# Mutating a nanobody against a GNAT family acetyltransferase

Target, a GNAT family acetyltransferase from Alphaproteobacteria: MGVSIRAATVADREATVALWEAAGLTRPWNDPRGDFDLALATPTSTILLAEIAAALEGSVMVGFDGHRGWVYYLATAPGCRGQGIGHALMTAAENWLKALGSPKIQLMVRGDNASARGFYNSLGYELQDVVTMGKRF

Starting binder, a nanobody (VHH): QVQLVESGGGLVQAGGSLRLSCAASRSSFSFDLWGWYRQAPGKQRELVADILPSGSTNYADSVKGRFTIARDNAKNTAYLQMNSLKPEDTAVYYCNAFRLGGDVRQLWGQGTQVTVSS

Co-folded model of the target and the binder:
């Protein structure tokens, strides 16, 4: 059974947020429904969904800031590990960005998350020798 | 429903050439980006080449100078010309097509075997 990729619509908000929560990607200081809505409303970003037999099994948020492509909220359903859903989503995010003209795709992984680093390394992503700096508004 | 159909694979001696084709089953459905990927036994699927809407092309380092990707929009078809083949090029080759816009779509072919004998 193959993985099908499509873009999210507003009808997908609750199912997608539920997937993010189940994947442990939400935090008390974030607004995941707001994040979903902003991603769809921004012309250079979207949310891609992975389905198996019409069931939502994964998602990735992808955006182009005019310089680089970025991904956030890569989630797979807990029962679907090993089915290549993450690989399918990242390939689709890469294609989405390439079609928009992005020269590069980037993401941030917590320093202590060896599992995520291993996953992205297996897809050809390289660790960059930089840190991020942020300021909350 | 649109499908991608690969052809042109087979067995070839090292140093030989093959030309892969990938045709969409419905000519009225257009794609923005075409790519070729390959997967050798026990390896992850890797990008070999892609061709962007602009006509710009990208190649994996291992195939630069030997492989050429092309597209024919009128035939809704992509091609991969593979020259100077090496045993290391042995893999199943997959066509990938991507449609940007309101109806985002990504399709994969079922794969065609390329075997390069030494």
């Amino acid at each position: 059974m193959g993985v099908s990729i499509r873009a999210a619509t507003v009808a997908d908000r609750e199912a997608t947020v539920a997937l993010w929560e189940a994947a442990g990607l939400t935090r008390p200081w974030n607004d995941p429904r707001g994040d979903f809505d902003l991603a769809l409303a921004t012309p250079t970003s979207t949310i891609l969904l992975a389905e198996i037999a019409a069931a939502l099994e994964g998602s990735v948020m992808v955006g182009f800031d005019g310089h680089r492509g970025w991904v956030y909220y890569l989630a797979t359903a807990p029962g679907c590990r090993g089915q290549g859903i993450g690989h399918a989503l990242m390939t689709a995010a890469e294609n989405w960005l390439k079609a928009l003209g992005s020269p590069k795709i980037q993401l941030m992984v917590r320093g202590d998350n060896a599992s995520a680093r291993g996953f992205y390394n297996s897809l050809g992503y390289e660790l960059q020798d930089v840190v991020t700096m942020g300021k909350r508004f | 429903q649109v499908q991608l159909v690969e052809s042109g694979g087979g067995l070839v001696q090292a140093g030989g050439s093959l030309r892969l084709s990938c045709a969409a089953s419905r000519s009225s459905f257009s794609f923005d980006l075409w790519g070729w990927y390959r997967q050798a036994p026990g390896k992850q699927r890797e990008l070999v080449a892609d061709i962007l809407p602009s006509g710009s092309t990208n190649y994996a380092d291992s195939v630069k100078g030997r492989f050429t990707i092309a597209r024919d929009n009128a035939k809704n078809t992509a091609y991969l010309q593979m020259n100077s083949l090496k045993p290391e090029d042995t893999a199943v080759y997959y066509c990938n097509a991507f449609r940007l816009g309101g109806d985002v779509r990504q399709l994969w072919g079922q794969g065609t075997q390329v075997t390069v004998s030494s």

Residues are numbered sequentially along each chain, not by an antibody scheme. All structures and outcomes are computed rather than measured, with each effect inferred by comparing predicted interfaces.

The site centers on a target helix bearing T91, A92, N95, W96, K98, A99 and L100, beside a strand carrying I5, R6 and A7. The binder's CDR3 covers much of it, while CDR1 and CDR2 meet target K98. Each variant is compared with the template, the best design so far, beginning with the starting nanobody.

## 1. L100->F/Q106->Y

What happens when both of these CDR3 positions become aromatic?

Result: The variant is predicted to bind much more weakly, with no reliable pose. In the template, binder L100 rests on target W96, A99 and L100, while binder Q106 touches target A92 and hydrogen-bonds to N95. The rings may crowd the helix, but neither mutation can be blamed individually.

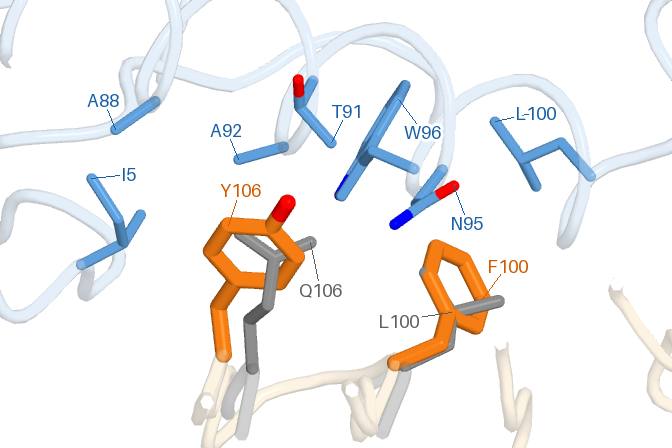
L100->F/Q106->Y near target A92, N95 and W96, with old side chains gray, new ones orange and target residues blue. These views use one predicted model apiece and draw its polar contacts as dashes; the text follows the consensus of the predictions, so the two can differ.

## 2. L100->I/Q106->R

How do isoleucine and arginine fare at the same positions?

Result: The pair is predicted to be strongly deleterious, and the binder's placement becomes uncertain. Isoleucine branches closer to the backbone than leucine, and arginine puts a long, positive side chain where glutamine bonds to target N95. Either could disturb the fit.

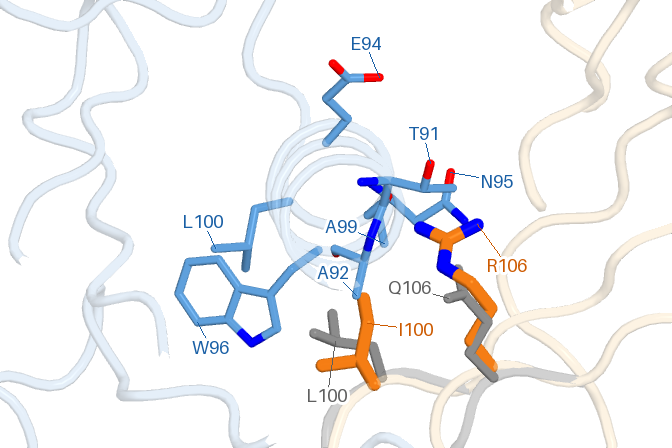
L100->I/Q106->R, laid onto the template's pose, near target N95, W96 and A99.

## 3. F98->L

What is the effect of leucine at this CDR3 position?

Result: Weaker binding is predicted, without a dependable pose. Binder F98 lies against target N95, W96 and A99. Leucine stays hydrophobic but lacks the broad, flat ring, suggesting that this patch needs shape as well as nonpolar character.

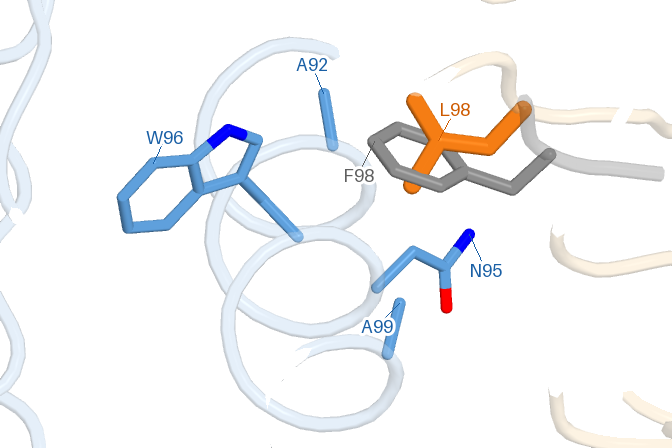
F98->L beside target A92, N95, W96 and A99.

## 4. L100->A/V104->L

What follows from shrinking one CDR3 side chain and lengthening another?

Result: This variant is predicted to bind more tightly and becomes the template. Binder A100 only grazes target W96 and A99, giving up much of leucine's packing. Binder L104, however, reaches target I5, R6, A7 and L48, where valine meets only A7. That wider coverage plausibly helps, though the mutations are not tested separately.

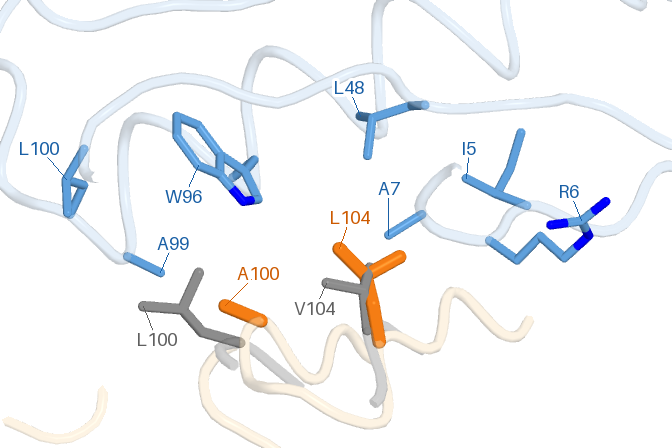
L100->A/V104->L with target I5, R6, A7, L48, W96 and A99.

## 5. L52->D

How does a negative charge in CDR2, near target K98, affect the design?

Result: The mutation is predicted to be deleterious. Binder L52 just brushes target K98, and aspartate forms no salt bridge or other lasting contact, although binder framework residue Y37 gains packing on target T91. Perhaps a longer side chain helps shelter the lysine's stem, but the contacts say little about the loss.

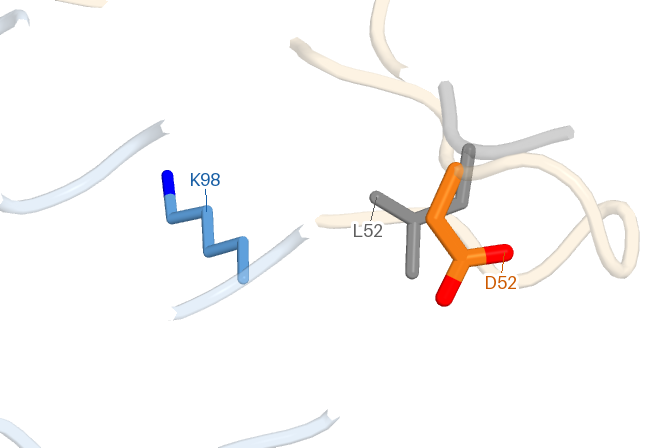
L52->D near target K98.

## 6. L33->D/D50->W

What if CDR1 gains an acid while CDR2 trades one for tryptophan?

Result: Predicted binding is far weaker, and no credible pose emerges. In the template, binder L33 packs against target N95, K98 and A99, and binder D50 forms a salt bridge with K98. The pair replaces both a nonpolar contact and a charge partner, so the cost cannot be divided between them.

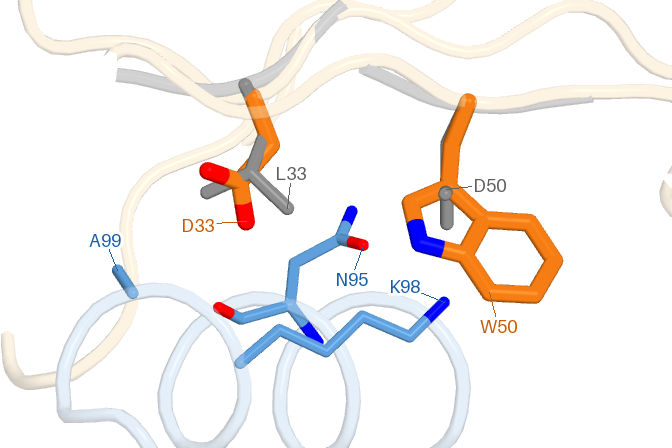
L33->D/D50->W, laid onto the template's pose, near target N95, K98 and A99.

## 7. F98->Y

What does adding a hydroxyl to this CDR3 ring do?

Result: It is predicted to be highly deleterious, leaving the pose unresolved. In this template, binder F98 sits against target A92, N95 and W96. The hydroxyl may lack room or a hydrogen-bond partner there. Together with the leucine variant, this suggests a close fit to phenylalanine.

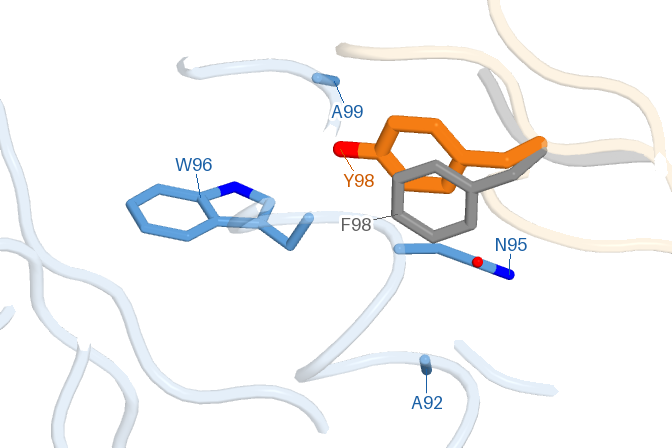
F98->Y, laid onto the template's pose, beside target A92, N95 and W96.

## 8. L104->Y

How does tyrosine compare with leucine at this CDR3 position?

Result: The variant is predicted to bind far more weakly and cannot be placed with confidence. Binder L104 fits against target I5, R6, A7 and L48. Since valine and leucine both give a defined interface, the rigid, polar-tipped ring is probably too large or wrongly shaped.

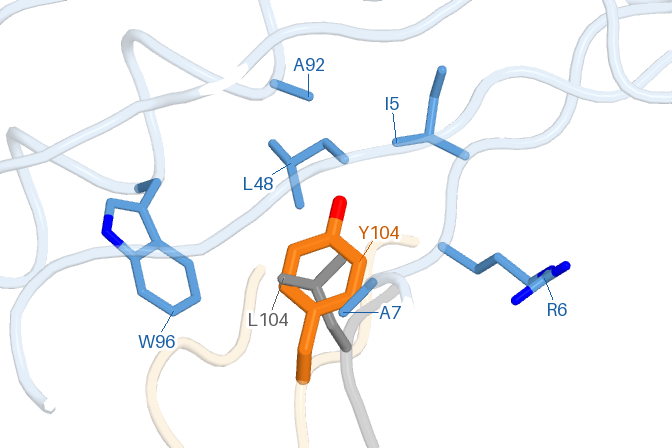
L104->Y near target I5, R6, A7 and L48.

## 9. L33->W

What happens with tryptophan at this CDR1 position?

Result: A strongly deleterious effect is predicted, with no trustworthy pose. Binder L33 already nestles against target N95, K98 and A99. The much larger indole may hold the binder off the helix, disrupting neighboring contacts.

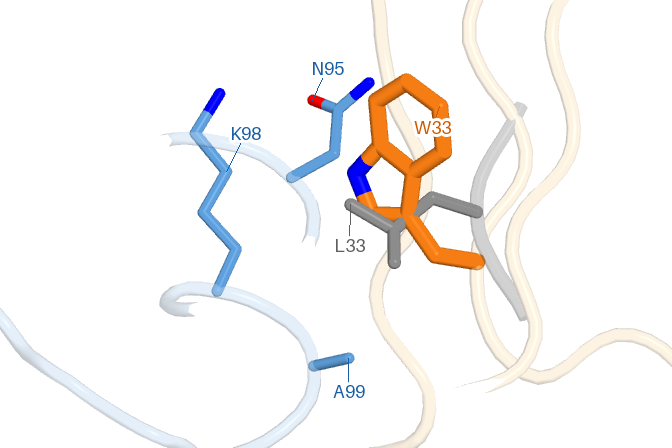
L33->W beside target N95, K98 and A99.

## 10. D50->S/F98->M

How does the design respond to serine in CDR2 and methionine in CDR3?

Result: It is predicted to bind much more weakly, and its position is uncertain. Serine cannot reproduce binder D50's salt bridge to target K98, and flexible methionine lacks the ring that covers target A92, N95 and W96. Other replacements of binder F98 are unfavorable alone, so this pair does not establish how much the salt bridge matters.

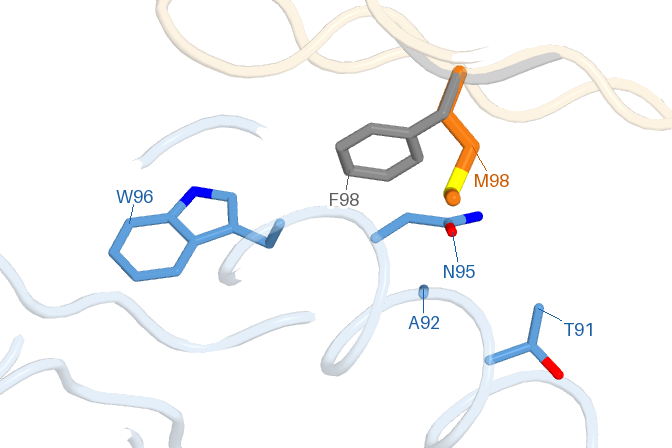
F98->M, laid onto the template's pose, near target A92, N95 and W96.

## 11. L52->R

What does a positive charge at this CDR2 position do?

Result: The mutation is predicted to be neutral and is not retained. Arginine packs against target K98 more fully than leucine does, but brings like charges together. Elsewhere, binder P53 gains contact with target A99, while binder F98 loses target A92 and binder L104 loses target I5 and L48. These changes may cancel. Given the aspartate result, reach may matter more here than charge.

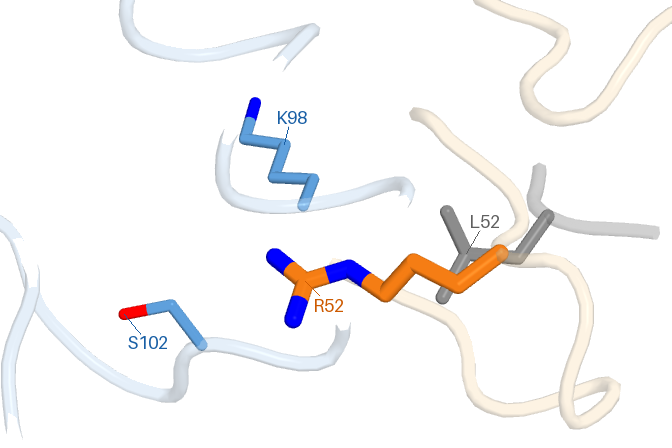
L52->R near target K98 and S102.

## 12. Q106->D

What is the effect of a shorter, acidic side chain at this CDR3 position?

Result: The variant is predicted to bind much more tightly and becomes the new template. Binder Q106 packs on target I5 and A92 and hydrogen-bonds to N95 and the A88 backbone, whereas aspartate keeps only the I5 contact.

Binder D32 and Y37 gain packing on target A99 and T91, respectively, while binder L104 loses target I5 and L48. A shorter residue may let the binder settle differently on the helix, but the contacts do not clearly explain so large a gain.

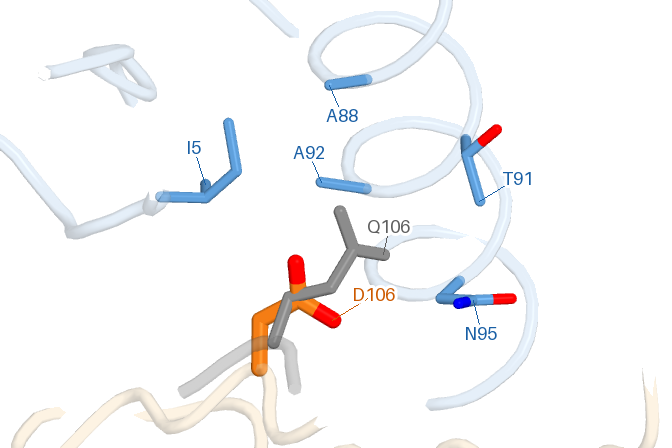
Q106->D near target I5, A88, A92 and N95.

## 13. N96->H

How does histidine perform in place of this CDR3 asparagine?

Result: Binding is predicted to weaken. Binder N96 hydrogen-bonds to target N95, while histidine merely rests against it. Although histidine can form hydrogen bonds, its ring apparently cannot match the geometry of the small amide.

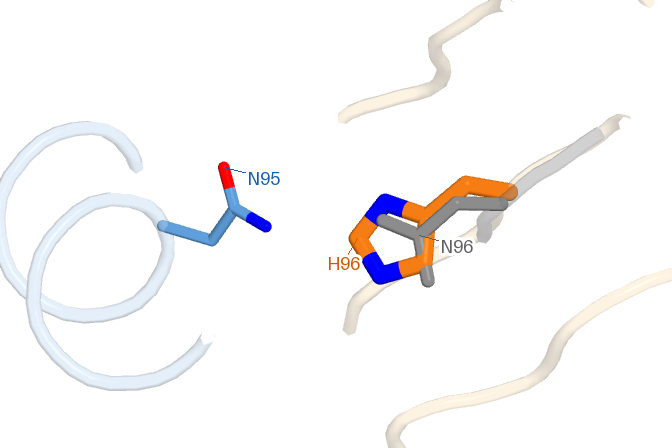
N96->H beside target N95.

## 14. R105->L

What happens when this CDR3 arginine becomes leucine?

Result: The mutation is predicted to be beneficial and joins the template. Neither side chain makes lasting contact with the target, so the contacts offer no explanation. An indirect effect on the loop between binder L104 and D106 is possible.

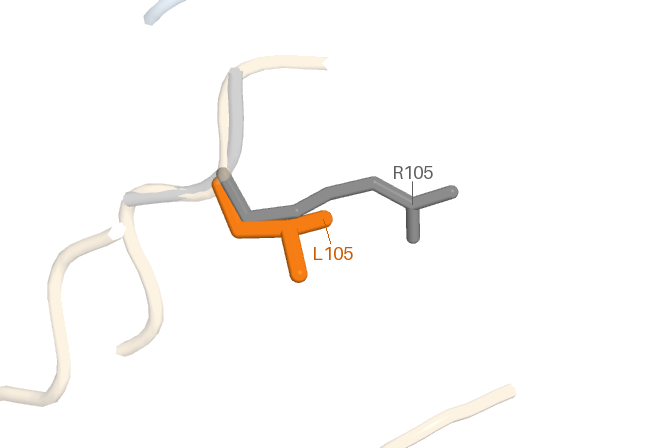
R105->L, with no target residue close enough to be drawn.

## 15. S56->K

What does lysine do at this CDR2 position?

Result: Its effect is predicted to be neutral, so the template keeps serine. Neither residue consistently touches the target, which probably leaves the added length and charge with little to act on.

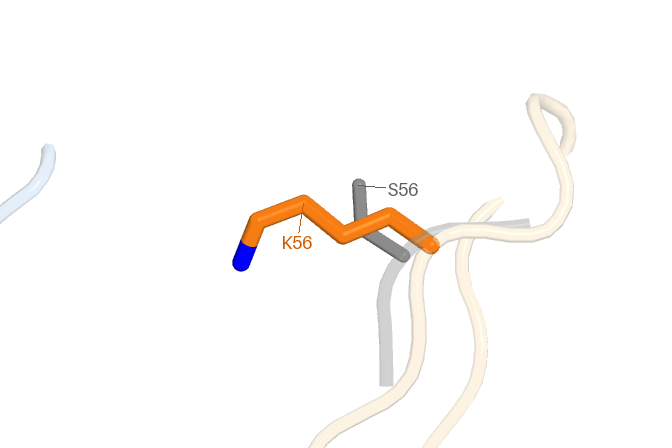
S56->K, with no target residue near enough to be shown.

## 16. N96->P

How does proline affect this part of CDR3?

Result: Far weaker binding is predicted, and the pose is no longer well defined. Like histidine, proline gives up binder N96's hydrogen bond to target N95. It also restricts the backbone and removes its NH group, which may distort the base of the loop.

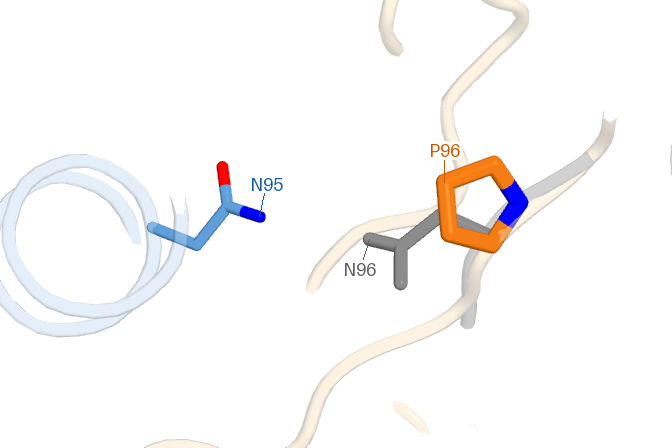
N96->P, laid onto the template's pose, near target N95.

## 17. N58->D

What follows from swapping this CDR2 amide for an acid?

Result: Predicted binding is essentially unchanged, and the mutation is not kept. Binder N58 has no persistent target contact, while aspartate forms a salt bridge with target K98. Binder D50 already pairs with that lysine in the template, so a second partner may add little.

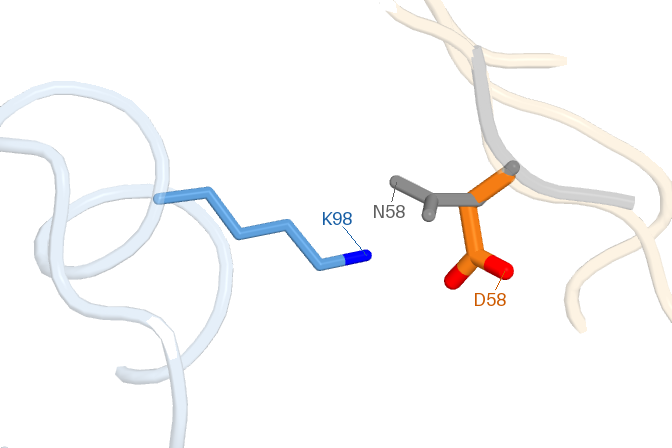
N58->D near target K98.

## The best design

The best design comes from variant 14 and carries L100->A/V104->L/R105->L/Q106->D. It is predicted to bind much more tightly than the starting nanobody, with a confidently modelled interface.

Its sequence: QVQLVESGGGLVQAGGSLRLSCAASRSSFSFDLWGWYRQAPGKQRELVADILPSGSTNYADSVKGRFTIARDNAKNTAYLQMNSLKPEDTAVYYCNAFRAGGDLLDLWGQGTQVTVSS

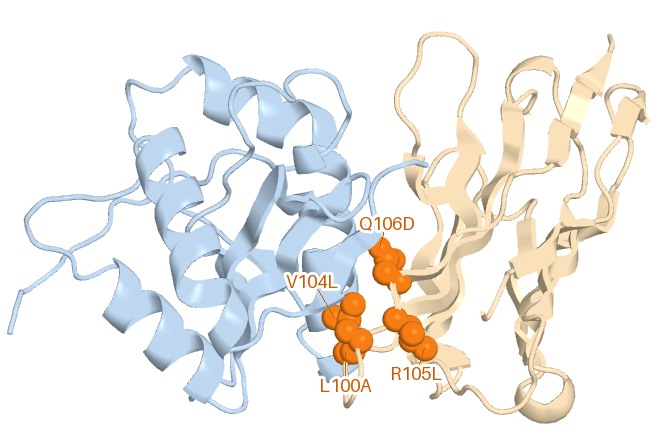
The whole final complex, with the target pale blue, the binder pale orange and side chains that differ from the start as orange spheres.

## What this target wants

Along the target helix, the predictions favor phenylalanine at binder position 98, against target A92, N95 and W96, and a small amide at binder 96 to hydrogen-bond with target N95. Binder L33 covers target N95, K98 and A99, supported by binder D32 on A99 and binder Y37 and W108 on target T91. Target K98 pairs with binder D50 and packs against binder L52; an extra acid at binder 58 brings no predicted gain.

Toward the target strand, the predictions favor a medium aliphatic side chain at binder 104, against target I5, R6 and A7. Leucine there is beneficial together with alanine at binder 100, beside target W96. Aspartate is preferred at binder 106, next to target I5, and leucine at binder 105 despite its lack of direct contact.

The predictions argue against bulky aromatics at binder 33 and 104, replacing binder F98 or N96, and aspartate at binder 52. Variants that remove binder D50 or enlarge binder 106 also fare badly, though always alongside another mutation. Overall, they favor compact, closely fitted side chains around the helix over added bulk or extra charge pairs.